Biochemist: Which surface of the target, a DUF4176 domain-containing protein, does this 94-residue minibinder cover?

The target sequence is: MNVLPIGSVVRLKNGDVKLMILNRAPLYNKNGIIGYFDYSACIYPTGKVEEQVYFFNHENIEEIYFEGYIDEEEELFQKQYQLKMKDIPYERFKIEVSVK

The starting binder is: NPEEDDRHTLRVSIGEYVLEARIAVDAAPPFNREQFIHQTFNLDDGSRAYLFIEAVLLDDGRHRFRVVARLFDAQGNLLAREDHVYVRRPERRN

Folding the sequences together gives this model.
């Protein structure tokens, strides 16, 4: 499965705020427990303000408003991503879903 | 066993305390260029500290760290805040 390019603009299933993707497979260390999410993002259109960064996975996305720039370098990244993620030694965290 | 120092340890001074955090520097580059560390410290006399570290792997192999620390007394009053950005070379053995 391809990941969204950086610069993609999305909205999450439980949110109204547009987010712009900054990284793929960022590590998150919470009190010594290391895992990863599929994405980190900032608020669109204001950008990253200090440590205001959001973490989520592809299944948390409700709508994709814009897919970021894709060139030969991004295509190479996608191939390497798929290969390398099979061996990542960390669990994928899941965001807590609100009870409805 | 020798060279077990491949992982970085950051020390952050705030108030009278030195906070330590581990950085996973060997995690899956180049795809994972950014790490976020959140740690909470329960200190003597009920004080609490919160440490946030953003570690970015640069193209030349160095890490840039944004370190934000906040120290609160037992009543929840903010006693100190540190916000530093610096660049550190990755581990080199020794």
């Amino acid at each position: 499965m391809n990941v969204l390019p950086i610069g993609s603009v999305v909205r999450l299933k439980n949110g109204d705020v547009k987010l712009m993707i900054l990284n793929r497979a960022p590590l998150y260390n919470k009190n010594g427990i290391i895992g990863y999410f599929d994405y980190s993002a900032c608020i669109y259109p204001t950008g990253k303000v200090e440590e205001q960064v959001y973490f989520f996975n592809h299944e948390n996305i409700e709508e994709i408003y814009f897919e970021g720039y894709i060139d030969e370098e991004e295509e190479l990244f996608q191939k390497q991503y798929q290969l390398k993620m099979k061996d990542i030694p960390y669990e994928r965290f899941k965001i807590e879903v609100s009870v409805k | 066993n020798p060279e077990e120092d491949d992982r970085h340890t950051l020390r952050v001074s705030i108030g009278e305390y030195v906070l330590e955090a581990r950085i996973a520097v060997d995690a899956a580059p180049p795809f994972n260029r950014e790490q976020f560390i959140h740690q909470t410290f329960n200190l003597d006399d009920g004080s609490r500290a919160y440490l946030f570290i953003e570690a970015v792997l640069l193209d030349d192999g160095r890490h840039r760290f944004r370190v934000v620390a906040r120290l609160f007394d037992a009543q929840g009053n903010l006693l100190a805040r540190e916000d530093h950005v610096y660049v550190r070379r990755p581990e080199r053995r020794n």

Structural biologist: It covers an exposed strand, a neighbouring helix and a charged loop. Binder strand 3 pairs with the target backbone at Leu27, Asn29 and Asn31. Binder Phe31 rests on the helix, while strands 4 to 6 face target Lys48, Glu50 and Glu51. All structures and binding effects here are inferred by computation, not observed. Each variant is compared with the template, the best design so far.

Biochemist: What do N32L and E34N do together?

Structural biologist: The variant ranks worse. Binder Asn32, in a loop, has no stable contact, while Glu34 in strand 3 touches target Asn23 and pairs with the backbone of target Leu27. The variant cannot be placed reliably, and neither substitution can be blamed alone.

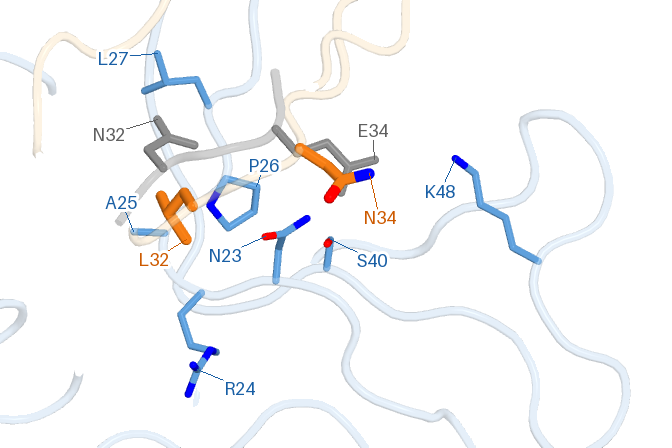
N32L and E34N overlaid on the template's pose near target Asn23 and Leu27, with old side chains gray, new ones orange and target residues blue. In every panel, a dashed line is a polar contact in that particular model; the text goes by what most predictions agree on, which may be fewer bonds.

Biochemist: What about I37N, in strand 3?

Structural biologist: The predicted effect is negative. Binder Ile37 lies against target Asn29. Asparagine is more polar and less inclined to form strands, which may unsettle the pairing, though the variant's position is too uncertain to tell.

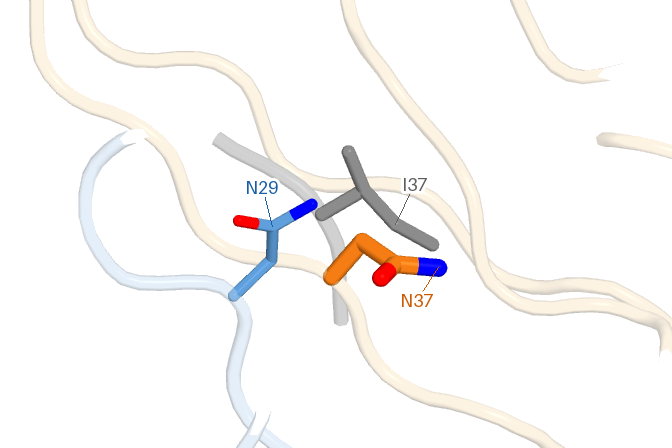
I37N beside target Asn29.

Biochemist: And E54Y, in strand 4?

Structural biologist: It ranks about the same, so the template stays. Binder Glu54 forms a salt bridge with target Lys48, which tyrosine cannot do. That suggests the bridge is dispensable here, but there is no dependable model of the new contacts.

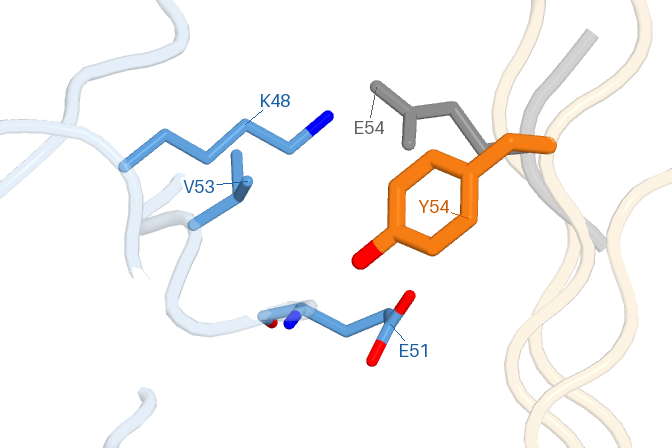
E54Y with target Lys48, Glu51 and Val53.

Biochemist: How does V68Q, in strand 5, fare?

Structural biologist: The predicted effect is neutral, and it is not kept. Valine and glutamine both only graze target Glu51. Binder Gln39 gains contact with target Asn31, perhaps offsetting the salt bridges that binder Arg70 and Arg81 lose with target Glu51 and Glu50.

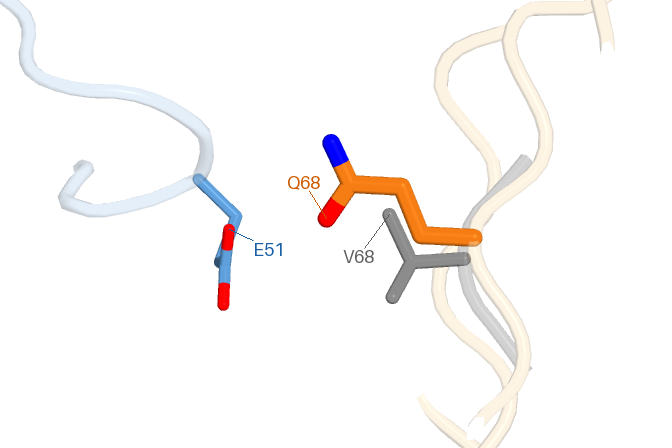
V68Q beside target Glu51.

Biochemist: Suppose F31P is combined with I37S?

Structural biologist: That ranks worse. Binder Phe31 reaches from its loop to target Phe77, Gln80, Tyr81 and Lys84, and binder Ile37 meets target Asn29. Both substitutions remove nonpolar surface, a plausible cost, but their effects are not separated and the new arrangement is uncertain.

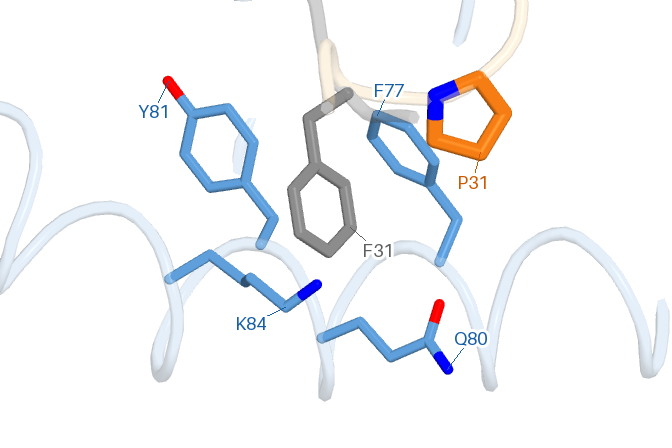
F31P overlaid on the template's pose, with target Phe77, Gln80, Tyr81 and Lys84.

Biochemist: What happens with A24E, in strand 2?

Structural biologist: It ranks far better and becomes the template. Binder Ala24 only brushes target Leu27, Ile34 and Tyr90, whereas Glu24 makes a backbone hydrogen bond to target Asn29. Binder Asp26 now touches target Leu27 and hydrogen-bonds to target Tyr90, and binder Phe52 reaches target Phe55. A backbone bond does not require glutamate, so the benefit may come from how the whole sheet settles.

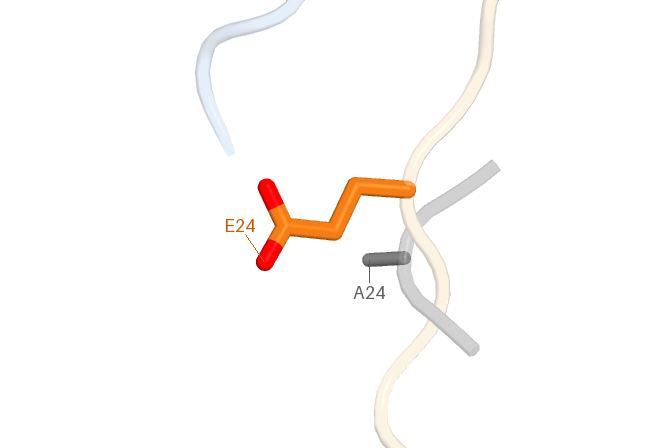
A24E, with the old binder overlaid on the new pose.

Biochemist: And E24N together with F31Y?

Structural biologist: The predicted effect is strongly negative. The binder shifts, and its Asn24 loses the bond to target Asn29, merely skimming target Ile34. Binder Asp26 and Pro30 lose their contacts too. In this template, binder Phe31 touches target Ala25, Phe77, Tyr81, Lys84 and Met85; tyrosine keeps the aromatic partners and hydrogen-bonds to target Gln80. Either substitution could be responsible.

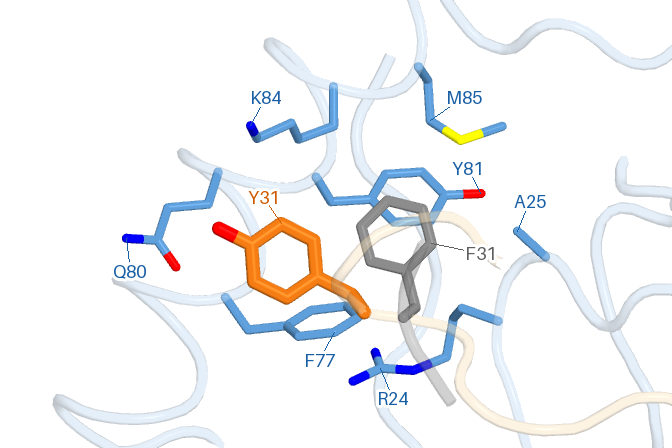
F31Y among target Ala25, Phe77, Gln80, Tyr81, Lys84 and Met85.

Biochemist: What does E34Q do?

Structural biologist: It ranks far worse. Binder Glu34 forms a salt bridge with target Lys48 in this template, while glutamine hydrogen-bonds to target Asn23 instead. The backbone bonds from binder Glu24 and Pro30 to the target also disappear. Since the two side chains are similar in size, the charge probably matters.

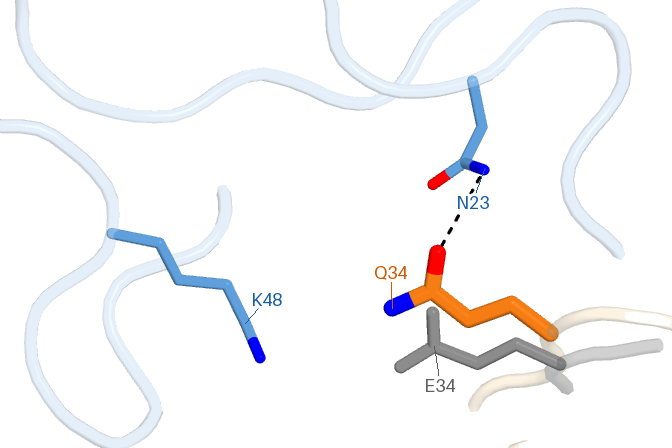
E34Q with target Asn23 and Lys48.

Biochemist: How about E54R?

Structural biologist: This variant ranks far worse. Binder Arg54 pairs with target Glu51, but puts a positive charge beside target Lys48, glutamate's former partner. The binder moves, losing the hydrogen bonds made by its Glu24 and Asp26 despite new contacts along strand 2. Tyrosine is tolerated in the starting design, so repulsion seems a likelier cause than the missing bridge alone.

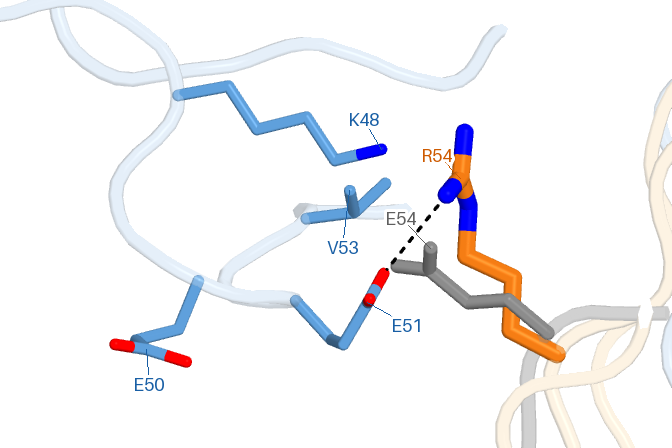
E54R with target Lys48, Glu50, Glu51 and Val53.

Biochemist: Where does E24D rank?

Structural biologist: Worse than the template. Binder Asp24 rests on target Ile34 without the bond to target Asn29. As the binder shifts, its Asp26 contacts and Glu34 salt bridge go. The charge is unchanged, so glutamate's extra length may help seat the sheet.

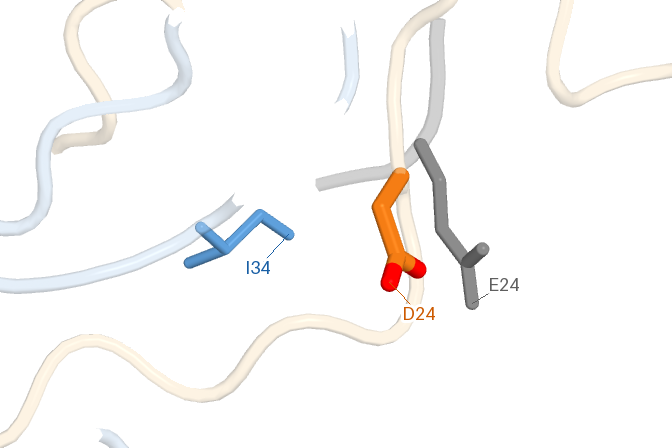
E24D beside target Ile34.

Biochemist: What is the effect of F31V?

Structural biologist: Strongly negative, in the prediction. The binder adopts a different pose, with its Val31 against target Asn14 instead of the helix. A small branched side chain probably cannot cover the surface that the aromatic ring spans.

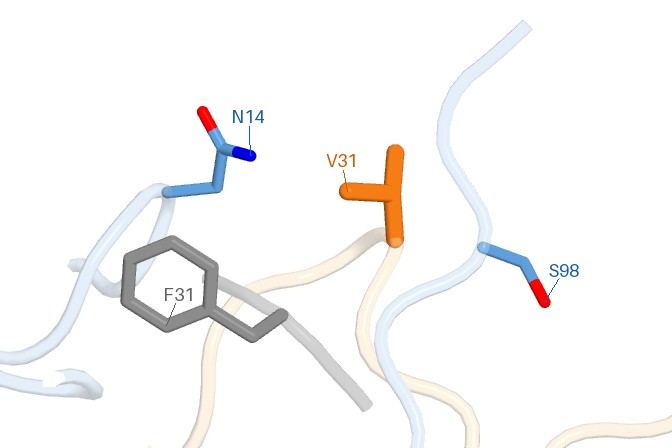
F31V with target Asn14 and Ser98, the old binder overlaid on the new pose.

Biochemist: And V68K?

Structural biologist: It ranks far worse. Binder Val68 sits against target Glu51 in this template; lysine instead hydrogen-bonds to the backbone of target Glu50. Binder Phe52 loses target Glu51 and Phe55, and binder Glu54 ends up near the like charge of target Glu51. Given glutamine's neutral result earlier, the trouble may be a long, charged side chain disturbing its neighbours.

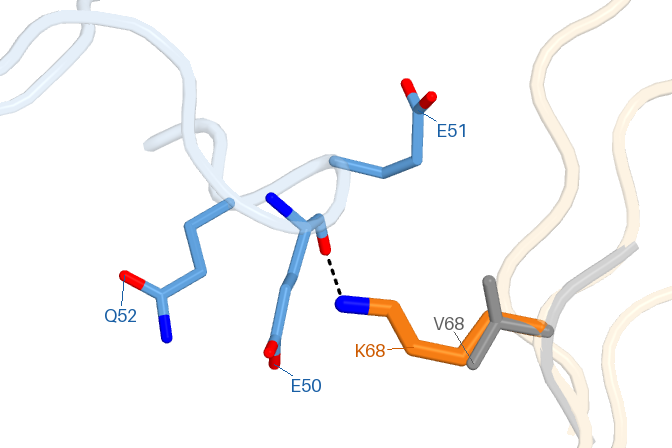
V68K with target Glu50, Glu51 and Gln52.

Biochemist: What about F31Y paired with N32D?

Structural biologist: The pair has a large negative predicted effect. In the template, binder Phe31 lies on the helix, and binder Asn32 hydrogen-bonds to target Asn23 and the backbone of target Arg24. Tyrosine adds a hydroxyl, and aspartate lacks asparagine's side-chain hydrogen-bond donor. Either might hurt, but no trustworthy placement emerges to show how.

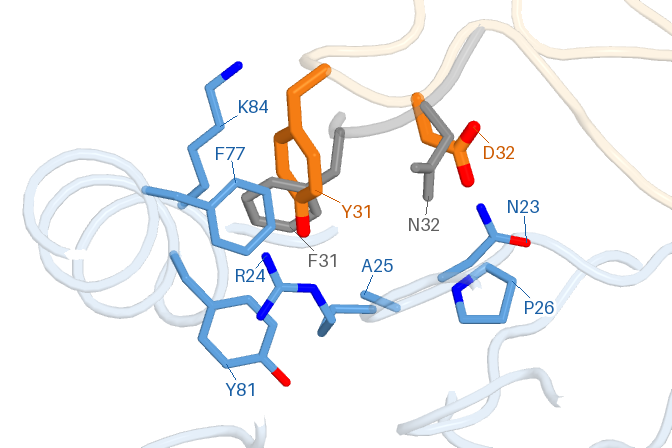
F31Y and N32D overlaid on the template's pose, near target Asn23, Arg24, Phe77 and Tyr81.

Biochemist: How do P30L and Y50R fare?

Structural biologist: The ranking is essentially unchanged, and neither is carried forward. In the binder loop, Leu30 trades proline's backbone hydrogen bond to target Lys84 for packing against that residue. Binder position 50, in strand 4, makes no lasting contact as tyrosine or arginine.

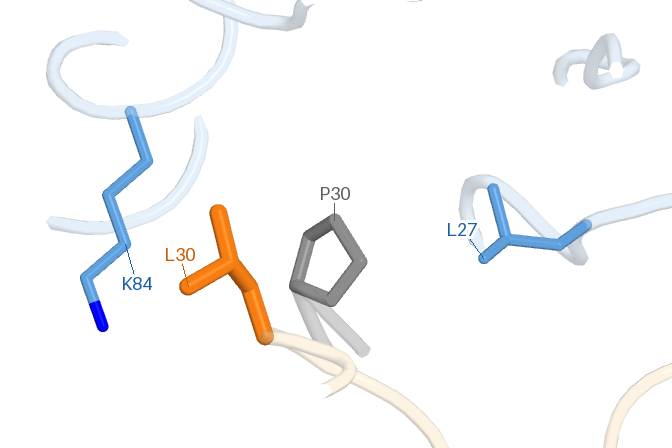
P30L with target Leu27 and Lys84.

Biochemist: And D83R, in strand 6?

Structural biologist: The predicted effect is positive, making this the template. Binder Asp83 has no stable partner, whereas Arg83 forms salt bridges with target Glu50 and Glu51, although binder Arg81 loses its bridge to target Glu50. A long, positive side chain here plausibly complements the acidic loop.

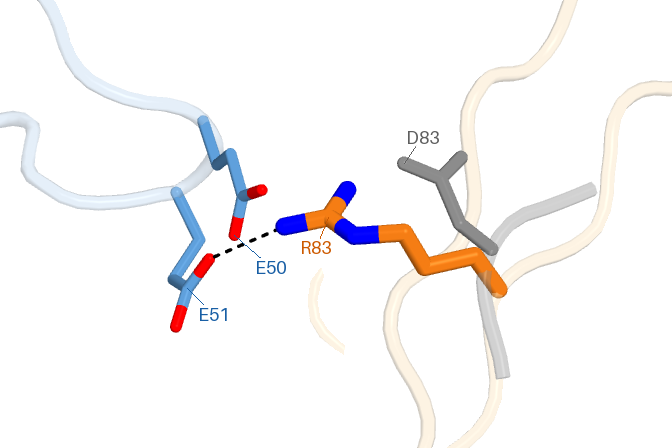
D83R with target Glu50 and Glu51.

Biochemist: What does D26F do in strand 2?

Structural biologist: It ranks worse. Binder Phe26 lies against target Leu27 and Tyr90 but cannot make aspartate's hydrogen bond to that tyrosine. The polar contact may be worth more than added packing, even with binder Arg81 regaining its salt bridge.

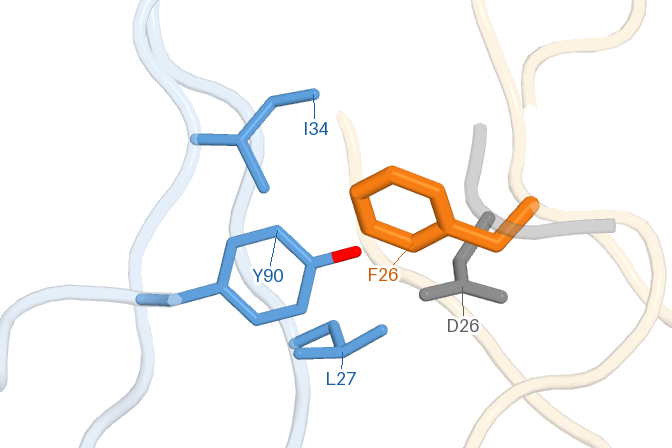
D26F with target Leu27, Ile34 and Tyr90.

Biochemist: How about E3P with D5T?

Structural biologist: The variant ranks better, and both substitutions enter the template. Binder Glu3, in a loop, has no consistent contact, while Pro3 nestles against target Pro89 and Tyr90. Binder position 5, in strand 1, only grazes target Ile34 and Tyr90 either way. Proline's ring suits such nonpolar neighbours, but neither substitution is assessed alone.

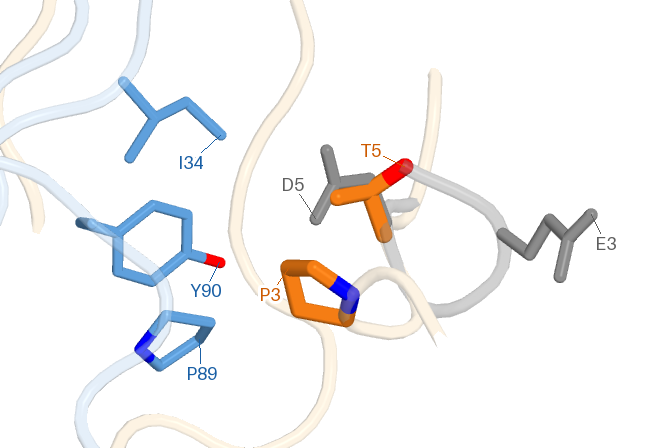
E3P and D5T near target Ile34, Pro89 and Tyr90, the old binder overlaid on the new pose.

Biochemist: And F36M, in strand 3?

Structural biologist: It ranks far worse. Binder Met36 keeps the backbone pairing with target Leu27 and Asn29 and still touches target Tyr28 and Phe55, but loses target Pro26. Binder Phe52 also parts from target Phe55. A flat, rigid ring seems to fill this site better than a flexible chain.

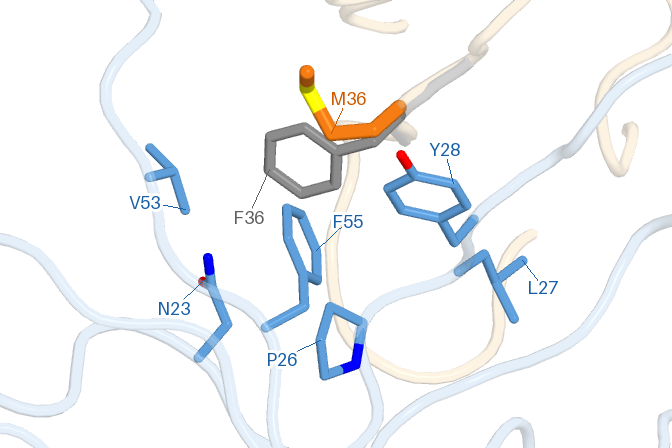
F36M among target Pro26, Leu27, Tyr28 and Phe55.

Biochemist: Which design ranks best overall?

Structural biologist: The one carrying E3P, D5T, A24E and D83R. It ranks far better than the start, and its interface is predicted with confidence.

Its sequence is: NPPETDRHTLRVSIGEYVLEARIEVDAAPPFNREQFIHQTFNLDDGSRAYLFIEAVLLDDGRHRFRVVARLFDAQGNLLARERHVYVRRPERRN

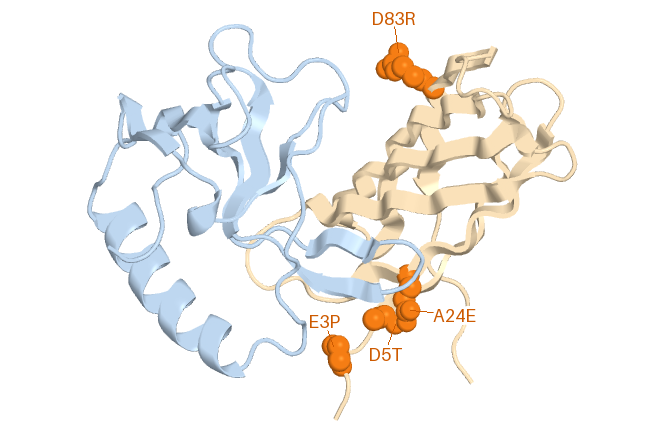
The final complex, with the target pale blue, the binder pale orange and the E3P, D5T, A24E and D83R side chains as orange spheres.

Biochemist: So what does this target want from a binder?

Structural biologist: The predictions favor a strand paired with target Leu27 to Asn31 through binder Phe36 and His38, with isoleucine between them, and binder Phe31 against the target helix. Around that core, they favor binder Glu24, Asp26 to hydrogen-bond with target Tyr90, and Glu34 to meet target Lys48. At the edges, they favor binder Pro3 and Thr5 as a pair, and Arg83 by the acidic loop, although in the final model it only touches target Glu50 while binder Arg81 supplies the salt bridge.

On the binder, they argue against giving up the rings at 31 and 36, shortening Glu24, neutralizing Glu34, or placing phenylalanine at 26 or asparagine at 37. Positive charge near the target's acidic loop depends on position: it is favored at binder 83, but arginine at 54 and lysine at 68 are best avoided.